The target is a toxin from Acetobacteraceae, possibly a single domain of it.

Target sequence: MKQLVFSPAAKNDLLNIWDYGADNFGEDAADRYHDEIMDIMERVAAGVYQGRDASHIRAGYLKYNLRREVAFYRESDDRIEVIRILGGAMDHARHL

Starting nanobody, numbered sequentially along the chain: QVQLQESGGGSVQAGGSLRLSCVASGSDFIFDFMDWYRQAPGKQRELVAGISSRGRTLYGDFVKGRFTISRDNAKNTVYLQMDSLKPEDTAVYYCAARDLAYPPSGGLYWGHGTQVTVSS

All structures and binding effects described here are computed predictions, and none has been measured.

What does R54Q do to the starting nanobody, our first working design? R54, in CDR2, hydrogen-bonds to the target's N12 and N16, rests against L15 and forms a salt bridge with D19.

Prediction: Predicted binding is far weaker, and the variant has no reliable placement on the target. Glutamine can hydrogen-bond, but it is shorter and neutral, so this design probably misses arginine's reach and charge.

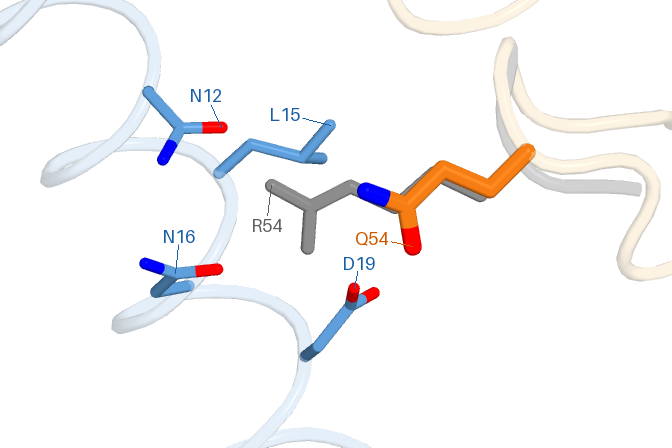
R54Q, laid onto the earlier pose near target N12, L15, N16 and D19, with the old side chain gray, the new one orange and target residues blue. Each close-up shows one of several predicted models, with close polar atoms joined by dashes; only those that persist from model to model count as bonds in the text.

How does R54N+R98H fare? R54 reaches the target's N12, L15, N16 and D19, while R98, in CDR3, makes a salt bridge with target D31.

Prediction: It ranks far worse, with an uncertain pose. Asparagine is neutral and histidine mostly so, which may cost the salt bridges at both positions. Their separate effects are unknown.

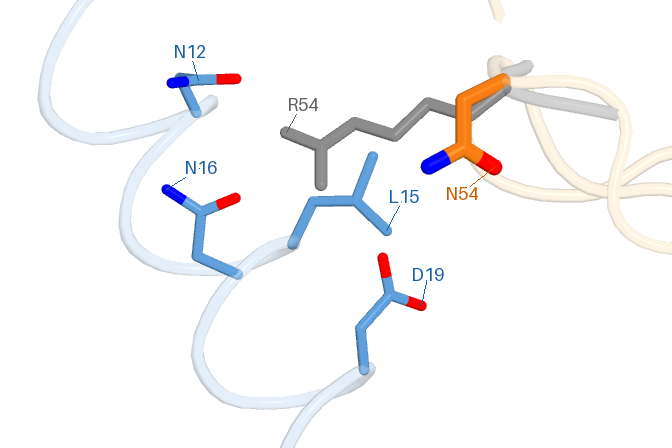
R54N, laid onto the earlier pose, with target N12, L15, N16 and D19.

What about R54L, which puts a hydrophobic side chain where arginine meets target L15 and the polar N12, N16 and D19?

Prediction: Predicted affinity falls sharply, and no dependable pose emerges. Leucine might suit target L15, but it offers the polar neighbors neither hydrogen bonds nor charge, a likely drawback.

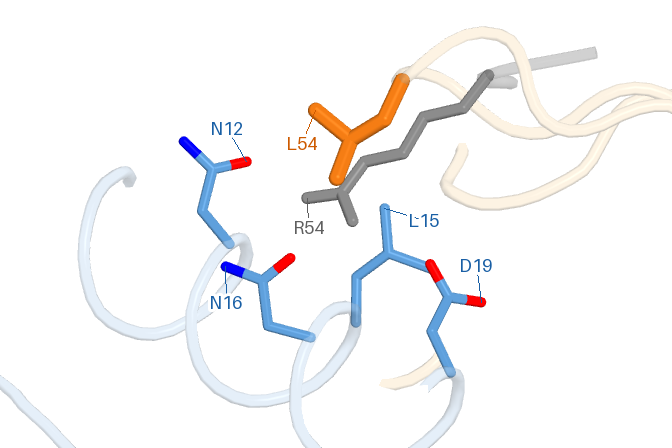
R54L beside target N12, L15, N16 and D19.

How does L100E+G106S change things in CDR3? L100 nestles against target L15, W18 and H34, and has a backbone hydrogen bond to H34. G106 has no lasting contact.

Prediction: The variant is a much poorer predicted binder, and its position is unresolved. A carboxylate is costly to bury among hydrophobic side chains, making L100E the likelier cause, although G106S may contribute.

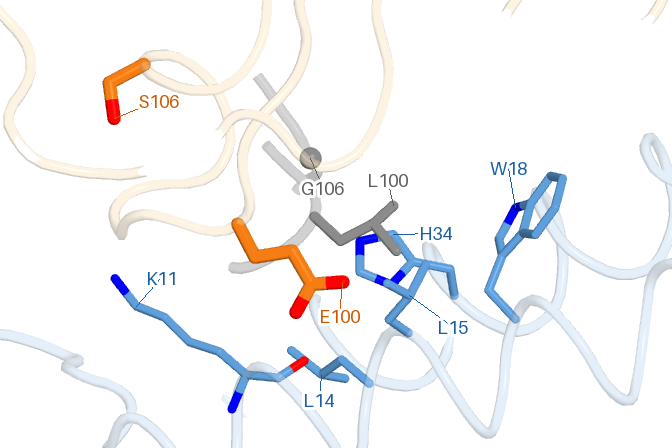
L100E+G106S, laid onto the earlier pose, with target K11, L14, L15, W18 and H34.

What happens with G106E alone, at a CDR3 glycine that makes no regular contact with the target?

Prediction: It ranks worse, and the model cannot place it with confidence. No lost contact explains this. Repulsion from the target's nearby E42 is one plausible reason.

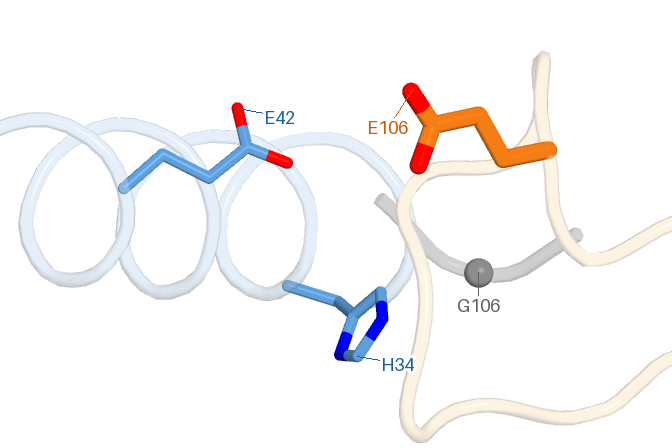
G106E, laid onto the earlier pose, with target H34 and E42.

What is the effect of R56S+L58W in CDR2? R56 forms a salt bridge with target D23, and L58 lies against target E27.

Prediction: The pair is expected to hurt badly, and the binding geometry becomes doubtful. Serine cannot make the salt bridge, and tryptophan brings bulk without charge to an acidic stretch of helix. Either could be responsible.

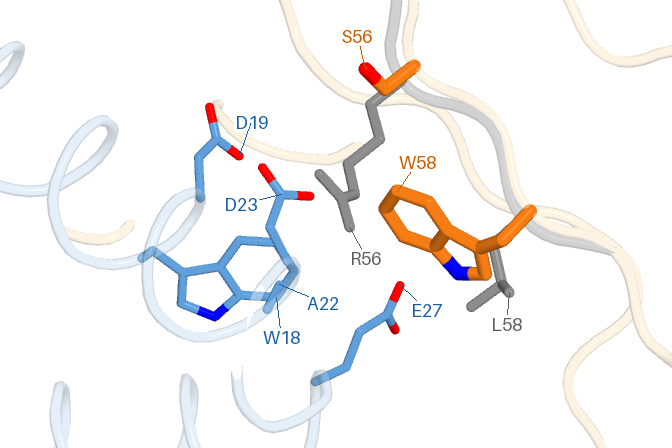
R56S+L58W, laid onto the earlier pose, with target W18, D19, A22, D23 and E27.

How does F33I+R54N compare with the working design? F33, in CDR1, leans on target W18, and R54 engages target N12, L15, N16 and D19.

Prediction: Predicted binding is much weaker, without a trustworthy pose. Losing an aromatic partner for W18 together with the charge facing D19 may be more than this interface can absorb.

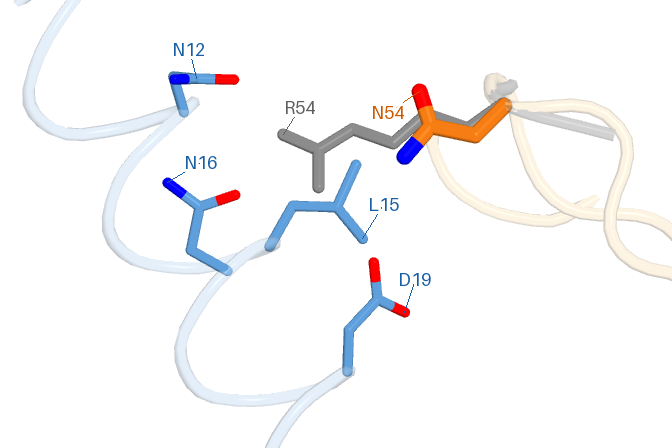
R54N, laid onto the earlier pose, with target N12, L15, N16 and D19.

What does L100Y+A101Q do? L100 fits against target L15, W18 and H34, and its small neighbor A101 sits against target K11 and the strand residue F6.

Prediction: This variant ranks far worse and finds no convincing placement. Both replacements are larger and more polar, so crowding is a reasonable guess, though we cannot tell at which position.

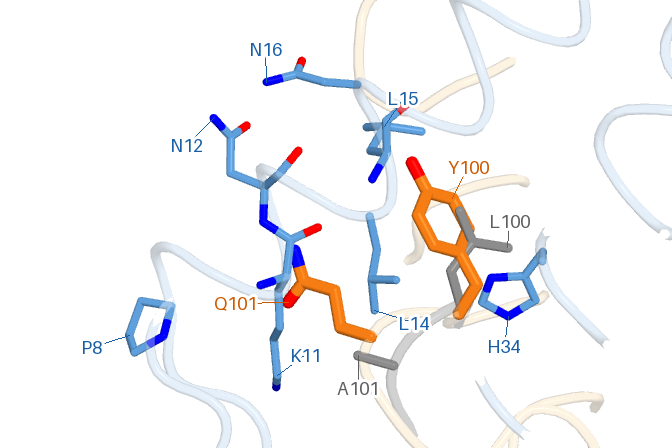
L100Y+A101Q, laid onto the earlier pose, with target residues including K11, L14, L15 and H34.

And F33Y+L100S? Both original residues touch target W18, and L100 also contacts target L15 and H34.

Prediction: Predicted affinity drops steeply, and the pose is unreliable. Serine gives up most of leucine's nonpolar surface, which probably matters here. The effect of tyrosine's added hydroxyl cannot be separated from that.

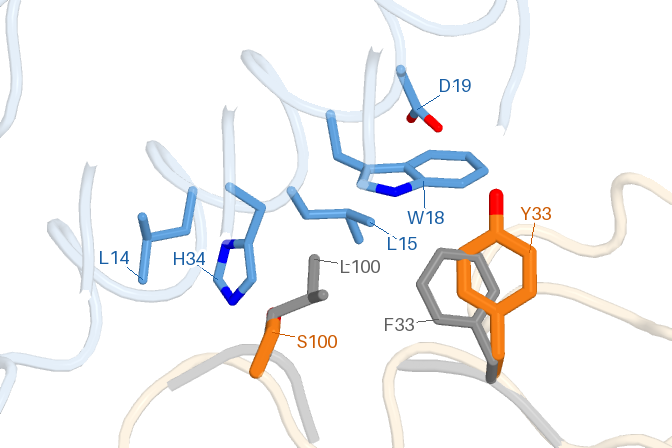
F33Y+L100S, laid onto the earlier pose, with target L14, L15, W18, D19 and H34.

What follows from R56I+R98F? These arginines form salt bridges with target D23 and D31, respectively.

Prediction: The result is a far poorer predicted binder with no settled pose. Hydrophobic side chains cannot balance those aspartates, so the loss of charge pairing at one or both sites is the likely cause.

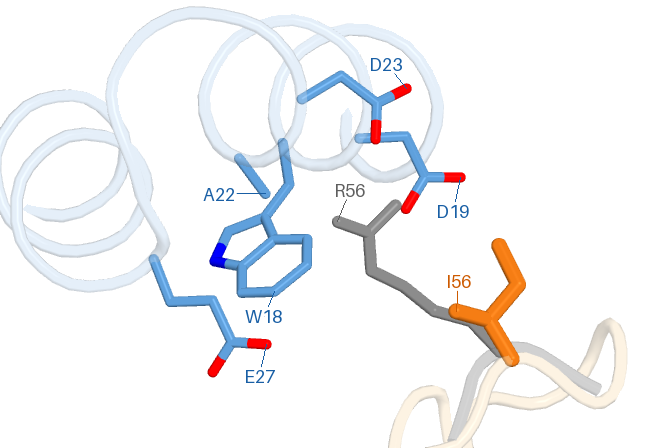
R56I, laid onto the earlier pose, with target W18, D19, A22, D23 and E27.

What does Y102L do, at a CDR3 position where tyrosine makes no consistent contact with the target?

Prediction: It ranks better and becomes the working design. Leucine makes no consistent contact either, so the contacts do not explain the gain. An effect on the loop's shape is possible.

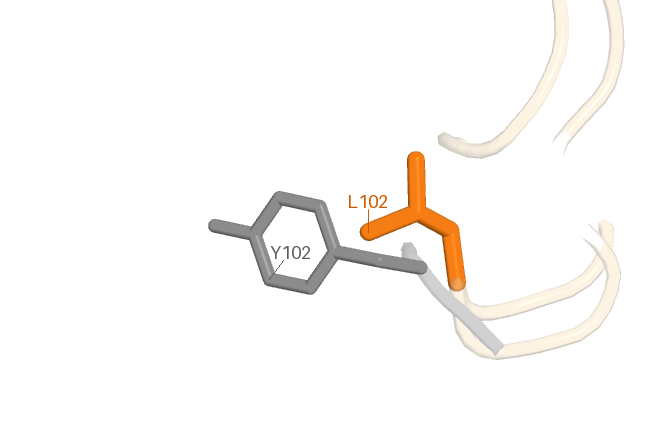
Y102L, with no target residue close enough to be drawn.

How does L102I+P104R fare on this background? L102 has no regular target partner, and P104, also in CDR3, only grazes target E42.

Prediction: Predicted binding is stronger, and both mutations join the working design. R104 lies against target D31 and D35 and forms a salt bridge with D35. I102 brushes target H34 and M38, and the binder's P103 now rests on M38. The new charge pair is an appealing explanation, but a shift in the loop could also contribute.

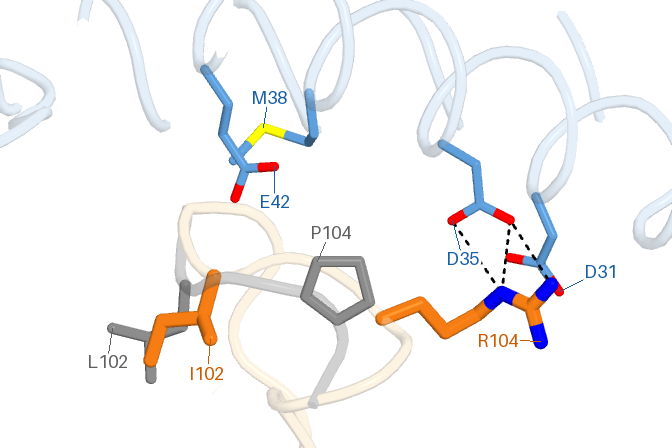
L102I+P104R with target D31, D35, M38 and E42.

What about R56Y? In the current working design, R56 lies along target W18 and forms salt bridges with D19 and D23.

Prediction: It is expected to hurt greatly, and the pose is no longer well defined. Tyrosine could plausibly pack against tryptophan, but it has no positive charge for the aspartates. This single mutation suggests that charge is important at position 56.

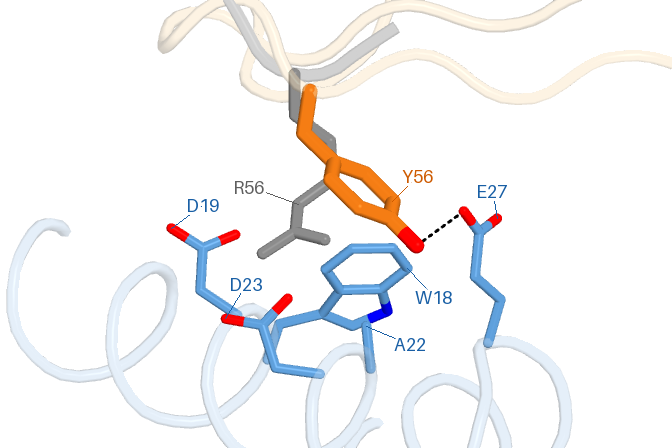
R56Y with target W18, D19, A22, D23 and E27.

What happens with F33I+R56N? F33 now touches target L15 as well as W18, while R56 contacts target W18, D19 and D23.

Prediction: The variant ranks far worse, and its placement is in doubt. Another neutral residue at position 56 fits the idea that charge matters there, although F33I may add a packing penalty.

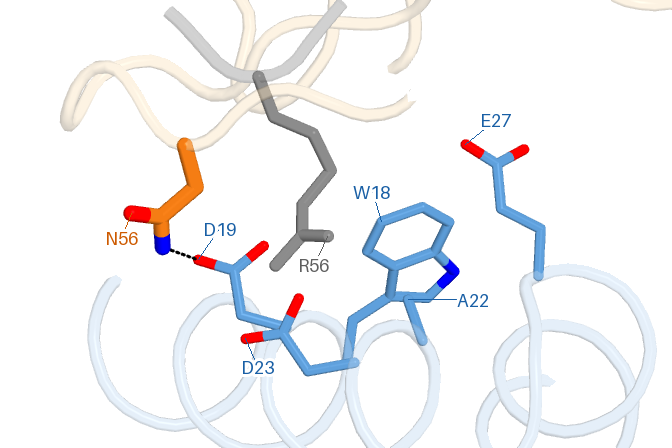
R56N with target W18, D19, A22, D23 and E27.

What is the effect of L100D? L100 is surrounded by target L14, L15, W18 and H34, and keeps its backbone hydrogen bond to H34.

Prediction: Predicted affinity falls a long way, with no credible pose. Aspartate resembles leucine in branching but is charged, so it probably suits this largely nonpolar patch poorly. With no accompanying mutation, the loss belongs to position 100.

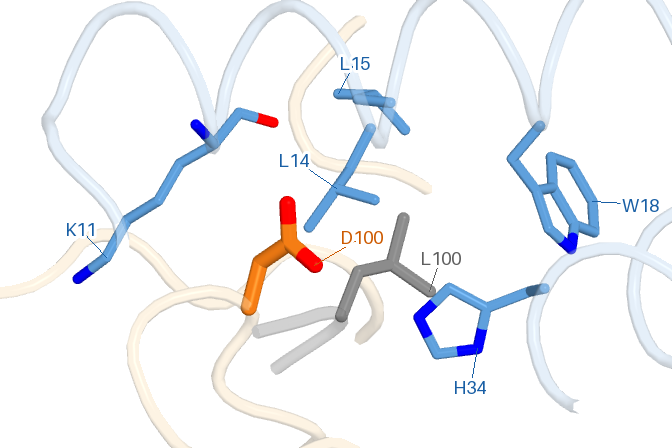
L100D, laid onto the earlier pose, with target K11, L14, L15, W18 and H34.

How does L100V+R104G compare? L100 contacts target L14, L15, W18 and H34, while R104 lies against target D31 and makes a salt bridge with D35.

Prediction: It is a much poorer predicted binder and cannot be positioned reliably. Valine is hydrophobic but may be too short, while glycine removes a charge and may loosen the loop. The step does not show whether valine alone would be tolerated.

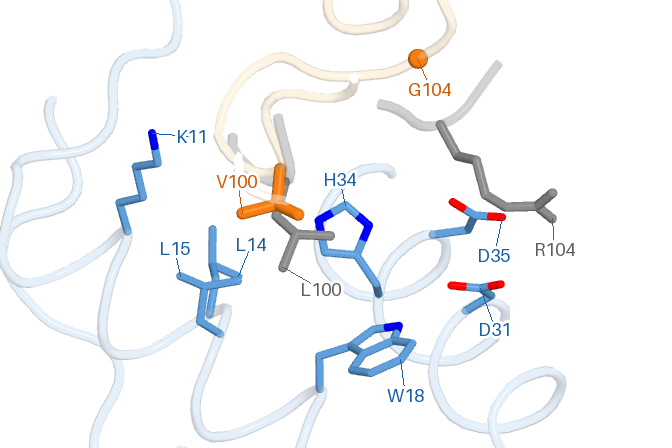
L100V+R104G with target residues including L15, W18, D31, H34 and D35.

What does L58R+G106R do? L58, in CDR2, makes only glancing contact with target E27, and G106, in CDR3, has no stable partner.

Prediction: The pair is expected to help, and both mutations are carried into the working design. R58 forms a salt bridge with target E27, and R106 forms another with E42. Pairing these glutamates probably accounts for the gain, though neither mutation is tested alone. The contrast with G106E fits a preference for positive charge near E42.

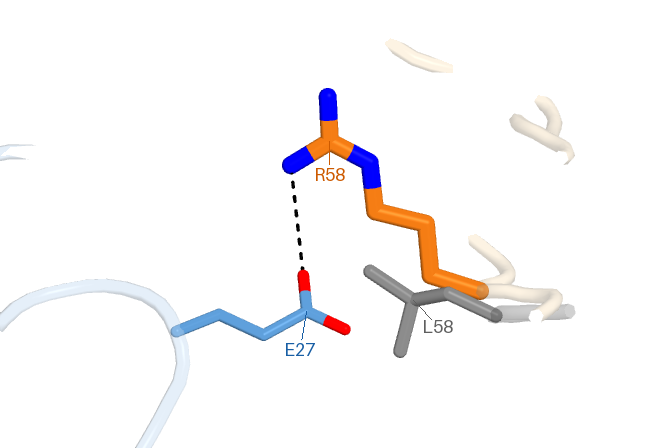
L58R beside target E27.

What comes of R54N+I102L here? R54 still hydrogen-bonds to target N12 and N16, touches L15 and pairs with D19. I102 lightly contacts target H34 and M38.

Prediction: Predicted binding is about the same, so the working design stays as it is. N54 only skims target L15 and N16, and L102 keeps the light contacts of I102. Elsewhere, the binder's D32 gains a salt bridge with target K11, S52 meets L15 and R56 settles against D19, while R56 and L100 lose their packing with W18. These adjustments, or the arginines added since the earlier R54N steps, may make up for the loss of R54. Those steps also carried different partner mutations, so the cause remains open.

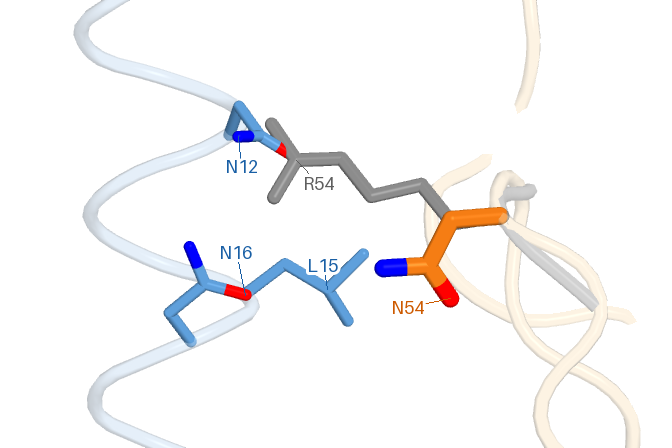
R54N with target N12, L15 and N16, the old binder laid onto the new pose.

The best design overall carries L58R+Y102I+P104R+G106R. It ranks far better than the starting nanobody, and its interface is modelled with confidence.

Final sequence: QVQLQESGGGSVQAGGSLRLSCVASGSDFIFDFMDWYRQAPGKQRELVAGISSRGRTRYGDFVKGRFTISRDNAKNTVYLQMDSLKPEDTAVYYCAARDLAIPRSRGLYWGHGTQVTVSS

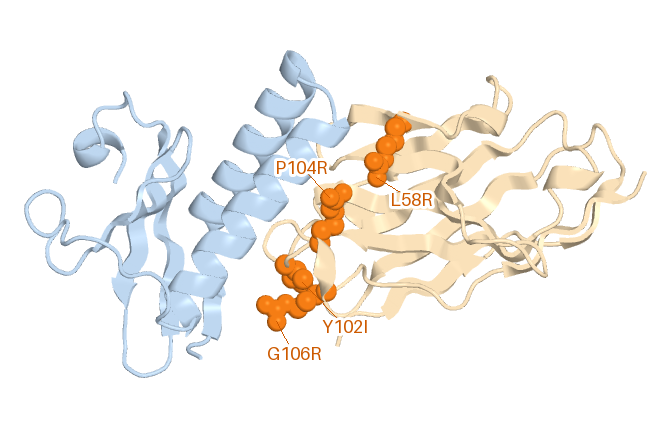
The final complex, with the target pale blue, the binder pale orange and the side chains that differ from the start shown as orange spheres.

The predictions favor a binder that combines hydrophobic packing with positive charges along the target's acidic helices. The binder's L100 lies against target L14, L15, W18 and H34, with F33 also covering L15 and W18. The small A101 meets target F6 and K11, and P103 meets M38 and E42. Every variant replacing L100, F33 or A101 ranks far worse, although only L100D is tested alone. At position 102, leucine is favored over tyrosine, and isoleucine appears comparable to leucine.

Arginine is the favored partner for the acidic residues: binder R56 pairs with target D19 and D23, R58 with E27, R98 with D31, R104 with D31 and D35, and R106 with E42. R54 adds hydrogen bonds to target N12 and N16 and a salt bridge to D19. It matters greatly to the starting design's predicted binding, but appears replaceable by asparagine in the final design when accompanied by I102L.

The predictions argue against acidic residues at binder positions 100 and 106, and against removing the charge at 56. With less certainty, they also discourage neutral residues at 98, added bulk at 100 and 101, and a smaller side chain at 100.